The starting design was an 88-residue minibinder set against a nucleotidyltransferase domain-containing protein from Bacillota.

Target: MAETVYTKSELIAVLRDFSREFQIPAVYLFGSYARDEATPESDVDIVIDSRNIHGLLKFERARQYLSSRLGKLIDMISMQAIEDEKDFPYRKSFMLSYLKDRVKIDV

Starting binder: QRDRISEKAYKEVEEMLSRLPPDNEIAIVIKTLFDRMSKGGSSPTSMISSLKMFLDDDDDDDVDDSDEEILKVIVRLLIRMLRYFYAQ

Structure prediction before any mutation:
């Protein structure tokens, strides 16, 4: 399951299907896949516009759907959920890395 | 690395999670997310994001008002802990 390293094109195709399935208007890839440094053990790291996903159960269902499609652990972050966290150190650290590396997925 | 510097925090979160109702769907998801994070499978940012999805859900289909209020207290404590312990 974790032996595959997807090409960016393969990942984009799955992320487009995912976006369509859950009505996600924007998806950003970050982390090792965005940096072209992924290994077979790499998670798939994404930030999503979650305006059409309401509640933890539906959010987790979406993440599990994507995890099952890719056979990978998915680190999924809602733009909306962390928007008001700007003053916390974890958010500042995250944003520095994410903005440097992110790749917008054409959905 | 993250596991070593947050060991006390992990124990405190595990204790709080043990107080959640074992068959509550939200509690099950929170336990699963925490287990995934403790094994290095997700970041503290992802965990906070997911927990806030629970708190920001203002729909009217709440299943159990007393369990939900207990869950909200636990979730707010978890977020507060993650904001500061993990950033250190």
């Amino acid at each position: 399951m974790a032996e595959t390293v997807y090409t960016k094109s393969e990942l984009i195709a799955v992320l487009r299907d995912f976006s369509r399935e859950f009505q996600i208007p924007a998806v950003y890839l970050f982390g090792s896949y965005a940096r072209d440094e992924a290994t077979p053990e790499s998670d798939v790291d994404i930030v999503i516009d979650s305006r059409n996903i309401h509640g933890l159960l539906k959010f987790e269902r979406a993440r599990q759907y994507l995890s099952s499609r890719l056979g990978k652990l998915i680190d999924m972050i809602s733009m909306q959920a962390i928007e008001d966290e700007k003053d916390f150190p974890y958010r500042k650290s995250f944003m520095l890395s994410y903005l440097k590396d992110r790749v917008k997925i054409d959905v | 690395q993250r596991d070593r510097i947050s060991e006390k925090a992990y124990k405190e979160v595990e204790e709080m999670l043990s107080r959640l109702p074992p068959d509550n769907e939200i509690a099950i998801v929170i336990k699963t997310l925490f287990d995934r994070m403790s094994k290095g499978g997700s970041s503290p940012t992802s965990m906070i994001s997911s927990l806030k999805m629970f708190l920001d859900d203002d729909d009217d289909d709440d299943v159990d008002d007393s369990d939900e209020e207990i869950l909200k207290v636990i979730v707010r404590l978890l977020i507060r802990m993650l904001r500061y312990f993990y950033a250190q």

Binder helix 2 lay against target Leu56, Leu57 and Glu60. Helix 3 and the loop before it ran along the target strand from Asp75 to Ser78, while helix 4 reached target Glu85, Phe88 and Tyr90. All structures and outcomes here were computed rather than measured, so real binding may differ. Each step was compared with the baseline, the best design up to that point.

## Step 1: positions 29 and 57

p.Val29Ile/p.Asp57Glu was predicted to be harmless, with no real gain. In binder helix 2, the larger Ile29 kept valine's contacts with target Leu56 and Glu60 and added Leu57. Binder Glu57, in a loop, rested on target Gly55 as aspartate had. The baseline stayed.

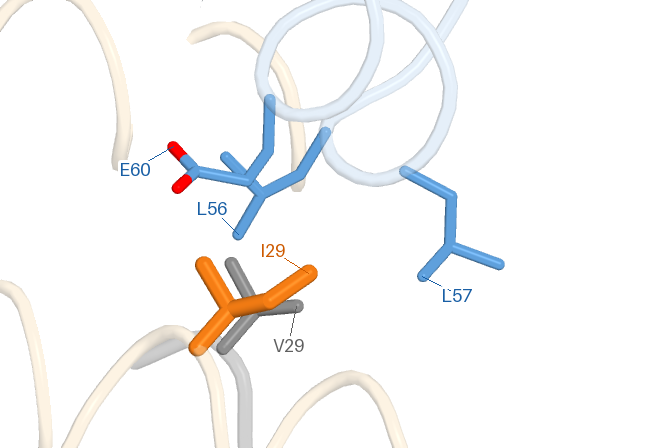
p.Val29Ile beside target Leu56, Leu57 and Glu60, with the old side chain gray, the new one orange and target residues blue. Throughout, dashed lines are the polar contacts of just the one model drawn; a bond that most other predictions lack is treated as absent in the text.

## Step 2: positions 36, 43 and 84

p.Arg36Tyr/p.Ser43Val/p.Tyr84Trp scored far below the baseline, with no reliable placement on the target. Binder Arg36 had formed a salt bridge with target Glu60, Ser43 had hydrogen-bonded to target Asp75, and Tyr84 had touched target Phe88. Valine lacks serine's hydroxyl and tyrosine lacks arginine's charge, but the cause could not be isolated.

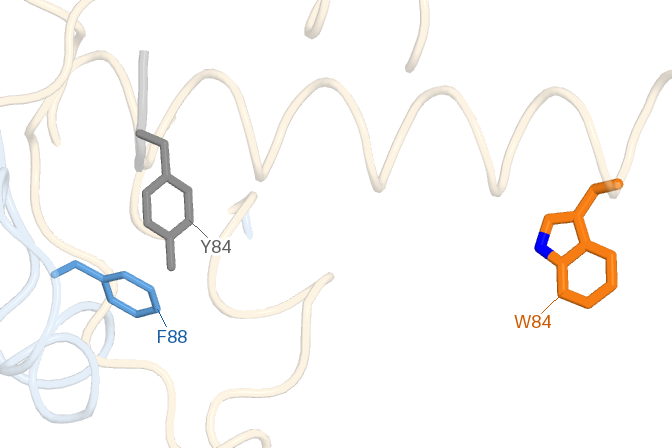
p.Tyr84Trp near target Phe88, with the variant laid onto the earlier pose.

## Step 3: positions 46, 49 and 50

p.Ser46Pro/p.Ser49Lys/p.Ser50Tyr was predicted to be very harmful and left the binding mode uncertain. These helix 3 serines had sat close to the target: binder Ser46 hydrogen-bonded to its Asp75 and Met76 backbone, Ser49 bonded to its Ser78 backbone, and Ser50 touched its Phe59. Proline cannot donate hydrogen bonds, and lysine and tyrosine may have been too bulky.

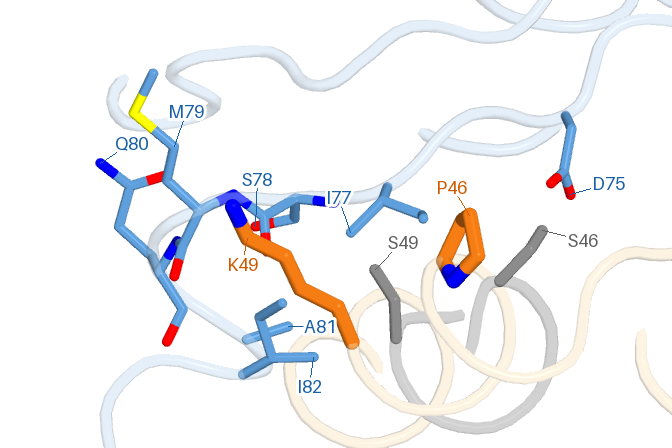
p.Ser49Lys and p.Ser46Pro along target Asp75 and Ile77 to Ile82, with the variant laid onto the earlier pose.

## Step 4: positions 26 and 40

p.Ile26Trp/p.Gly40Thr was predicted to destabilize the complex severely, and no dependable pose emerged. Binder Ile26 had nestled against target Leu56 and Leu57, where tryptophan may not have fitted. Binder Gly40 had only grazed target Asp43, though replacing a flexible glycine could have strained its loop.

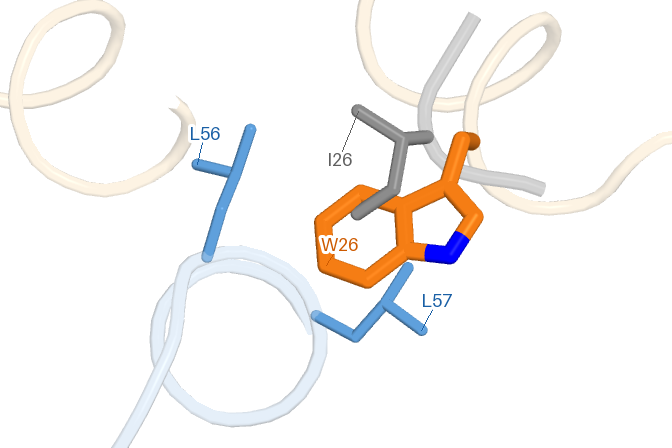
p.Ile26Trp beside target Leu56 and Leu57.

## Step 5: positions 43 and 83

p.Ser43Ala/p.Arg83Lys scored far below the baseline. In helix 4, binder Lys83 preserved arginine's salt bridge to target Glu85 and its contacts with Phe88 and Tyr90. Binder Ala43, however, lost the hydrogen bonds to target Asp75. That made the missing serine the likelier cause, although it was not tested alone.

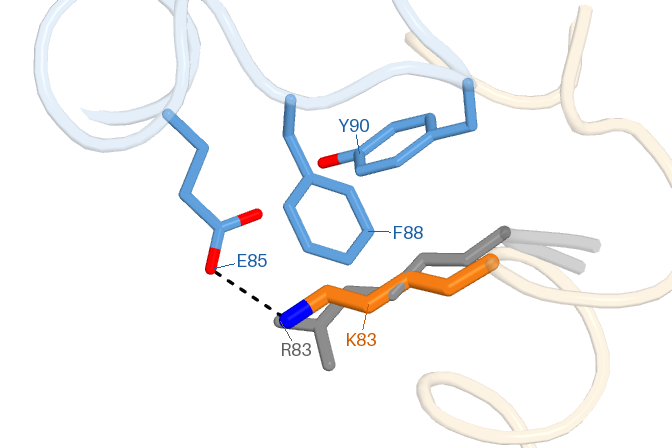
p.Arg83Lys among target Glu85, Phe88 and Tyr90.

## Step 6: positions 53 and 57

p.Met53Leu/p.Asp57Gln scored about level with the baseline and was not kept. Binder Leu53 stayed on target Phe59, trading Ile53 for Ser78 and Ala81, so another aliphatic side chain seemed acceptable in helix 3. Binder Gln57 added a hydrogen bond to the target's Leu56 backbone without evident benefit.

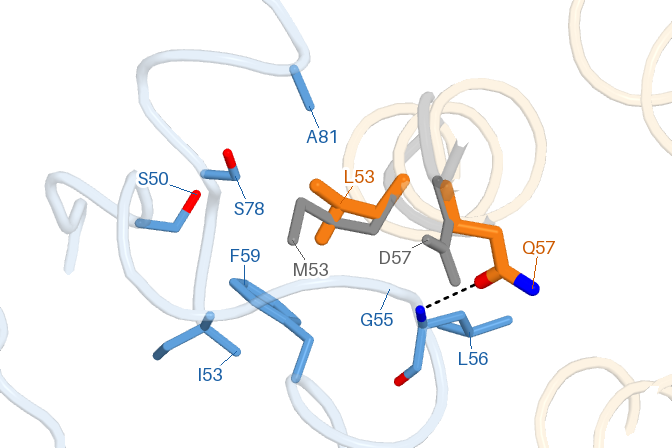
p.Met53Leu and p.Asp57Gln near target Ile53, Gly55, Leu56, Phe59, Ser78 and Ala81.

## Step 7: positions 1 and 57

p.Gln1Ser/p.Asp57Glu was predicted to be harmless but no better, leaving the baseline in place. The binder's first residue had no lasting target contact in either form. Binder Glu57 stayed on target Gly55 and this time bonded to the Leu56 backbone, again suggesting a tolerant position.

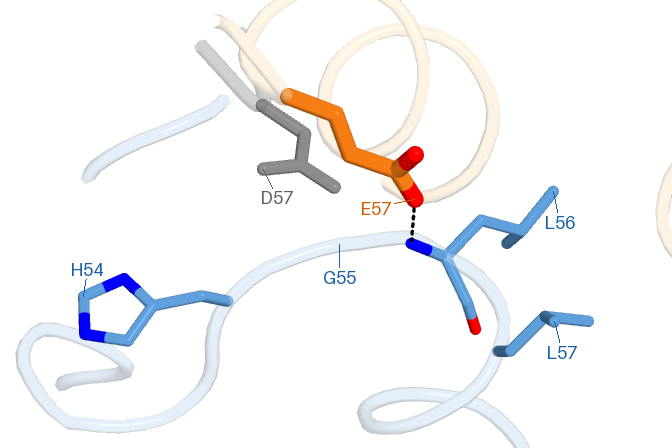
p.Asp57Glu beside target His54, Gly55, Leu56 and Leu57.

## Step 8: positions 42, 52 and 83

p.Ser42Ala/p.Lys52Glu/p.Arg83Met was predicted to destabilize the complex greatly. Binder Lys52, in helix 3, had formed salt bridges with target Asp84 and Glu85, whereas glutamate put a like charge beside Glu85. Binder Met83 retained the aromatic contacts but lost its own bridge to target Glu85. Binder position 42 was peripheral throughout, so charge mismatch was the probable explanation.

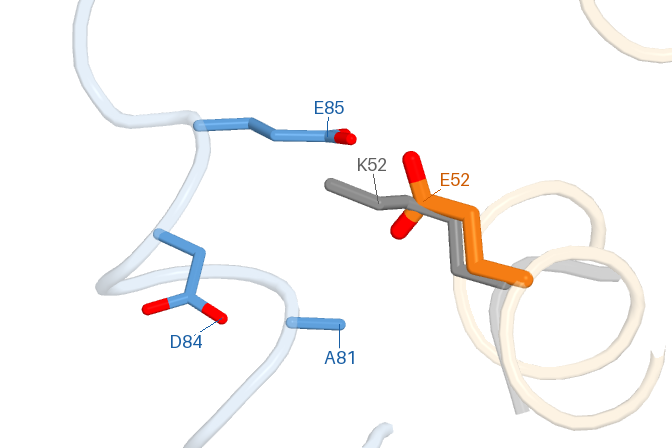
p.Lys52Glu facing target Ala81, Asp84 and Glu85.

## Step 9: positions 36, 52 and 87

p.Arg36Lys/p.Lys52Asp/p.Ala87Pro scored far below the baseline and could not be placed with confidence. Binder Lys36 conserved the positive charge, and proline replaced a loop alanine that had touched target Pro89. Binder Asp52, an acid where lysine had paired with target Asp84 and Glu85, was the main suspect.

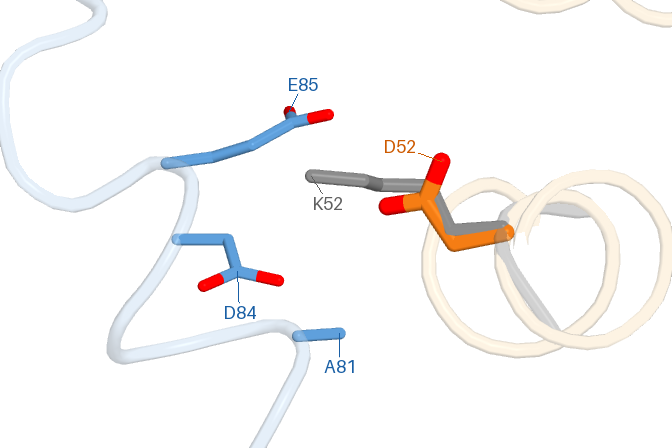
p.Lys52Asp near target Ala81, Asp84 and Glu85.

## Step 10: positions 41, 52 and 83

p.Gly41Val/p.Lys52Glu/p.Arg83Tyr was predicted to be strongly harmful. Binder Val41, like glycine, only brushed target Asp43 and Leu73. Binder Glu52 again faced target Glu85, and Tyr83 offered that residue a hydrogen bond in place of a salt bridge. A neutral donor apparently could not make up for the lost positive charges.

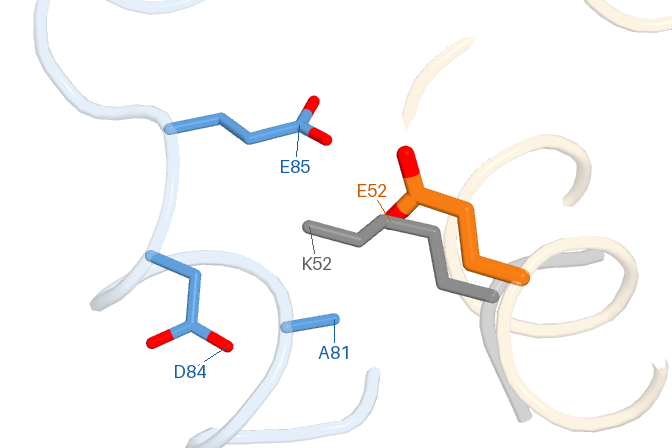
p.Lys52Glu opposite target Ala81, Asp84 and Glu85.

## Step 11: positions 52 and 53

p.Lys52Val/p.Met53Phe scored far below the baseline. Binder Phe53 kept target Ile53 and Phe59 and added Ser50 and Gly55. Binder Val52 lost the salt bridges and scarcely reached target Glu85, while binder Asp56 came near the like-charged target Asp84. Poorer charge pairing may have outweighed the wider packing.

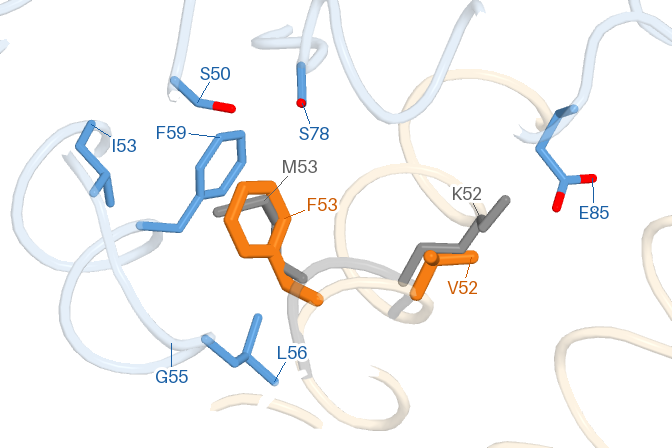
p.Met53Phe and p.Lys52Val near target Ser50, Ile53, Gly55, Phe59 and Glu85.

## Step 12: positions 33, 49 and 52

p.Leu33Gln/p.Ser49Thr/p.Lys52Arg was predicted to be very harmful, even though binder Arg52 kept the bridges to target Asp84 and Glu85. Binder Thr49 lost serine's hydrogen bond to the target's Ser78 backbone, perhaps because its extra methyl crowded the strand. Binder Gln33 gained a bond to target Glu60, but replacing a leucine that hardly touched the target may have weakened the binder's own packing.

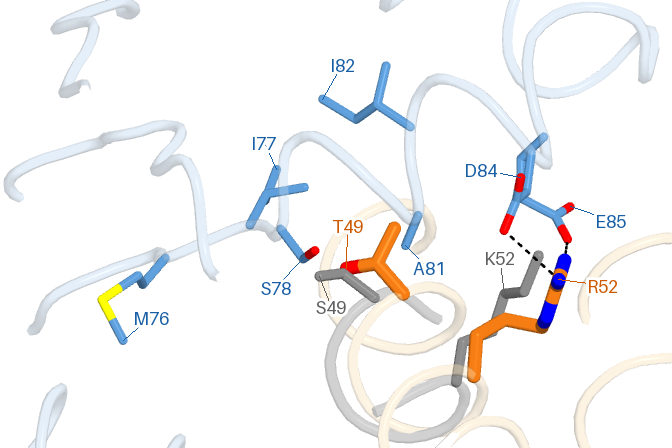
p.Ser49Thr and p.Lys52Arg along target Ile77, Ser78, Ala81, Asp84 and Glu85.

## Step 13: positions 25, 53 and 84

p.Glu25Arg/p.Met53Asn/p.Tyr84Leu fell far below the baseline, with no trustworthy pose. Binder Glu25 had touched target Leu57, and Tyr84 had touched target Phe88. Polar asparagine seemed a poor substitute for binder Met53 against the hydrophobic target Ile53 and Phe59, though any of the mutations could have contributed.

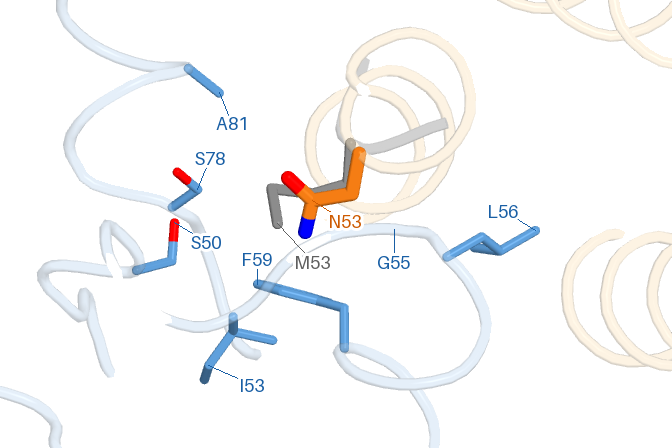
p.Met53Asn near target Ile53, Gly55, Leu56 and Phe59.

## Step 14: positions 26, 45 and 50

p.Ile26Ser/p.Thr45Leu/p.Ser50Ala was predicted to stabilize the complex and became the new baseline. In helix 3, binder Leu45 kept threonine's contacts with target Ile77, Tyr90 and Phe94 and extended to Glu85 and Phe88, plausibly filling this largely hydrophobic patch better. Binder Ala50 stayed on target Phe59. Binder Ser26 largely let go of target Leu56 and Leu57, while binder Ile30 took up contact with Leu56. The gain belonged to the mutations as a set.

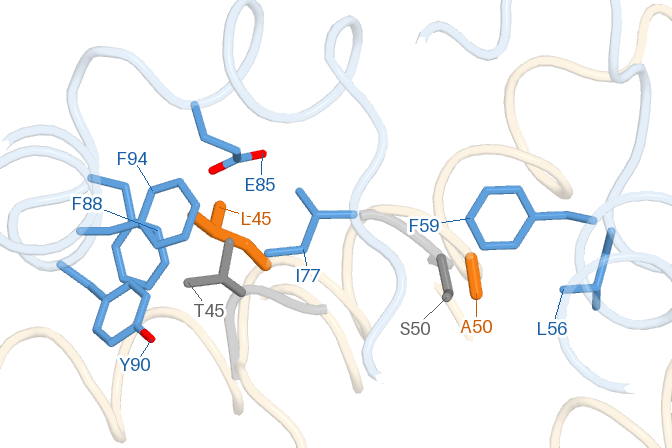
p.Thr45Leu and p.Ser50Ala against target Phe59, Ile77, Glu85, Phe88, Tyr90 and Phe94.

## Step 15: positions 45 and 83

p.Leu45Gly/p.Arg83Gln scored below the new baseline and was dropped. Binder Gly45 gave up nearly all of leucine's packing, and glycine also tends to weaken helices. Binder Gln83 touched target Phe88 but reduced the salt bridge with Glu85 to a hydrogen bond. Either loss could have mattered.

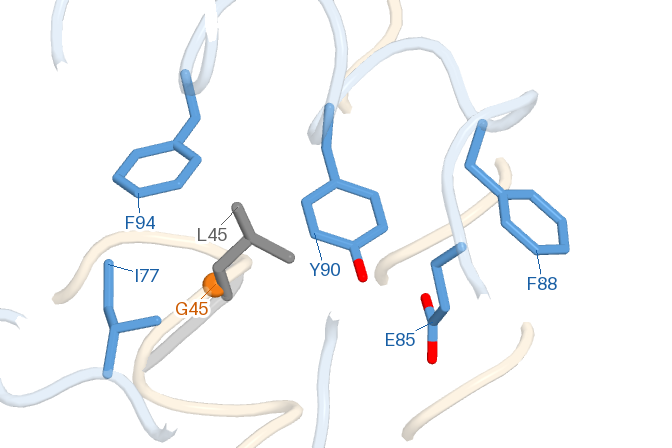
p.Leu45Gly beside target Ile77, Glu85, Phe88, Tyr90 and Phe94.

## Step 16: positions 36 and 44

p.Arg36Lys/p.Pro44Ser was predicted to be helpful and was kept. In this baseline, binder Arg36 no longer bridged to target Glu60, and lysine remained similarly close to the like-charged target Arg63. Binder Ser44 exchanged proline's contacts with target Phe88 and Tyr90 for a hydrogen bond to Arg91. Binder Leu45 also shifted toward target Arg91, while Tyr84 met target Phe88 and Pro89. This rearrangement may explain the gain, but neither mutation was tested alone.

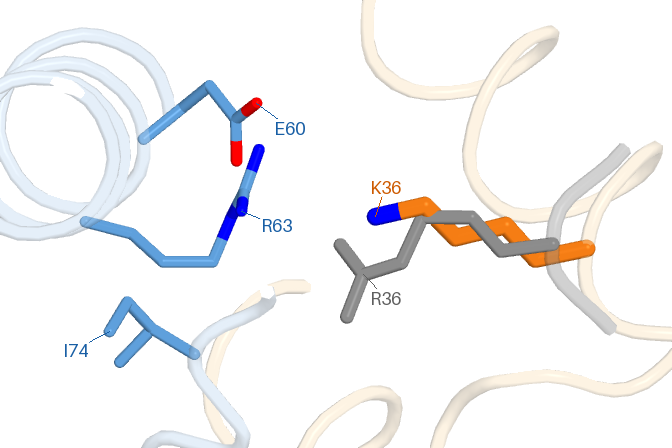
p.Arg36Lys near target Glu60, Arg63 and Ile74.

## What the predictions favored

The best design overall came from step 16. It carried p.Ile26Ser/p.Arg36Lys/p.Pro44Ser/p.Thr45Leu/p.Ser50Ala, scored above the start and had a confidently predicted interface.

Final binder: QRDRISEKAYKEVEEMLSRLPPDNESAIVIKTLFDKMSKGGSSSLSMISALKMFLDDDDDDDVDDSDEEILKVIVRLLIRMLRYFYAQ

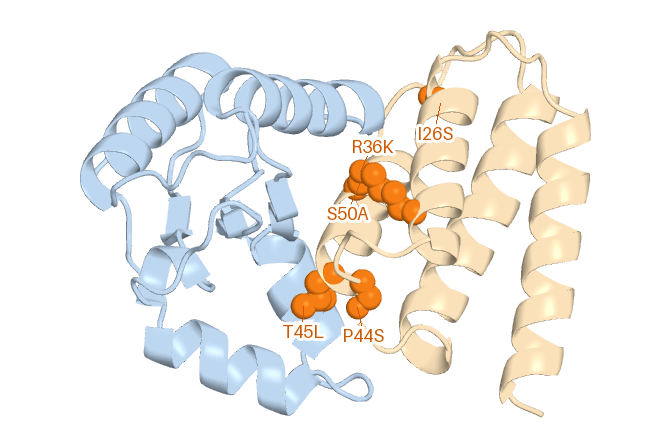
The final complex, with the target pale blue, the binder pale orange and side chains that differ from the start as orange spheres.

Since mutations always came in groups, the preferences at single positions remained inferences. The predictions favored small hydrogen-bonding residues along the target strand, with binder Ser43 and Ser46 at Asp75 and Ser49 at Ser78. Binder Ser44 could reach target Arg91. Hydrophobic surfaces suited leucine at binder position 45, against target Ile77 and Phe94, and a small residue at 50 plus methionine or leucine at 53, against target Phe59. The acidic target Asp84 and Glu85 were best met by binder Lys52 and Arg83. Binder position 57 accepted aspartate, glutamate or glutamine.

The predictions argued against acids at binder position 52, uncharged residues at 83, loss of the hydroxyl at 43, glycine at 45, and bulky side chains at 26, 49 or 50.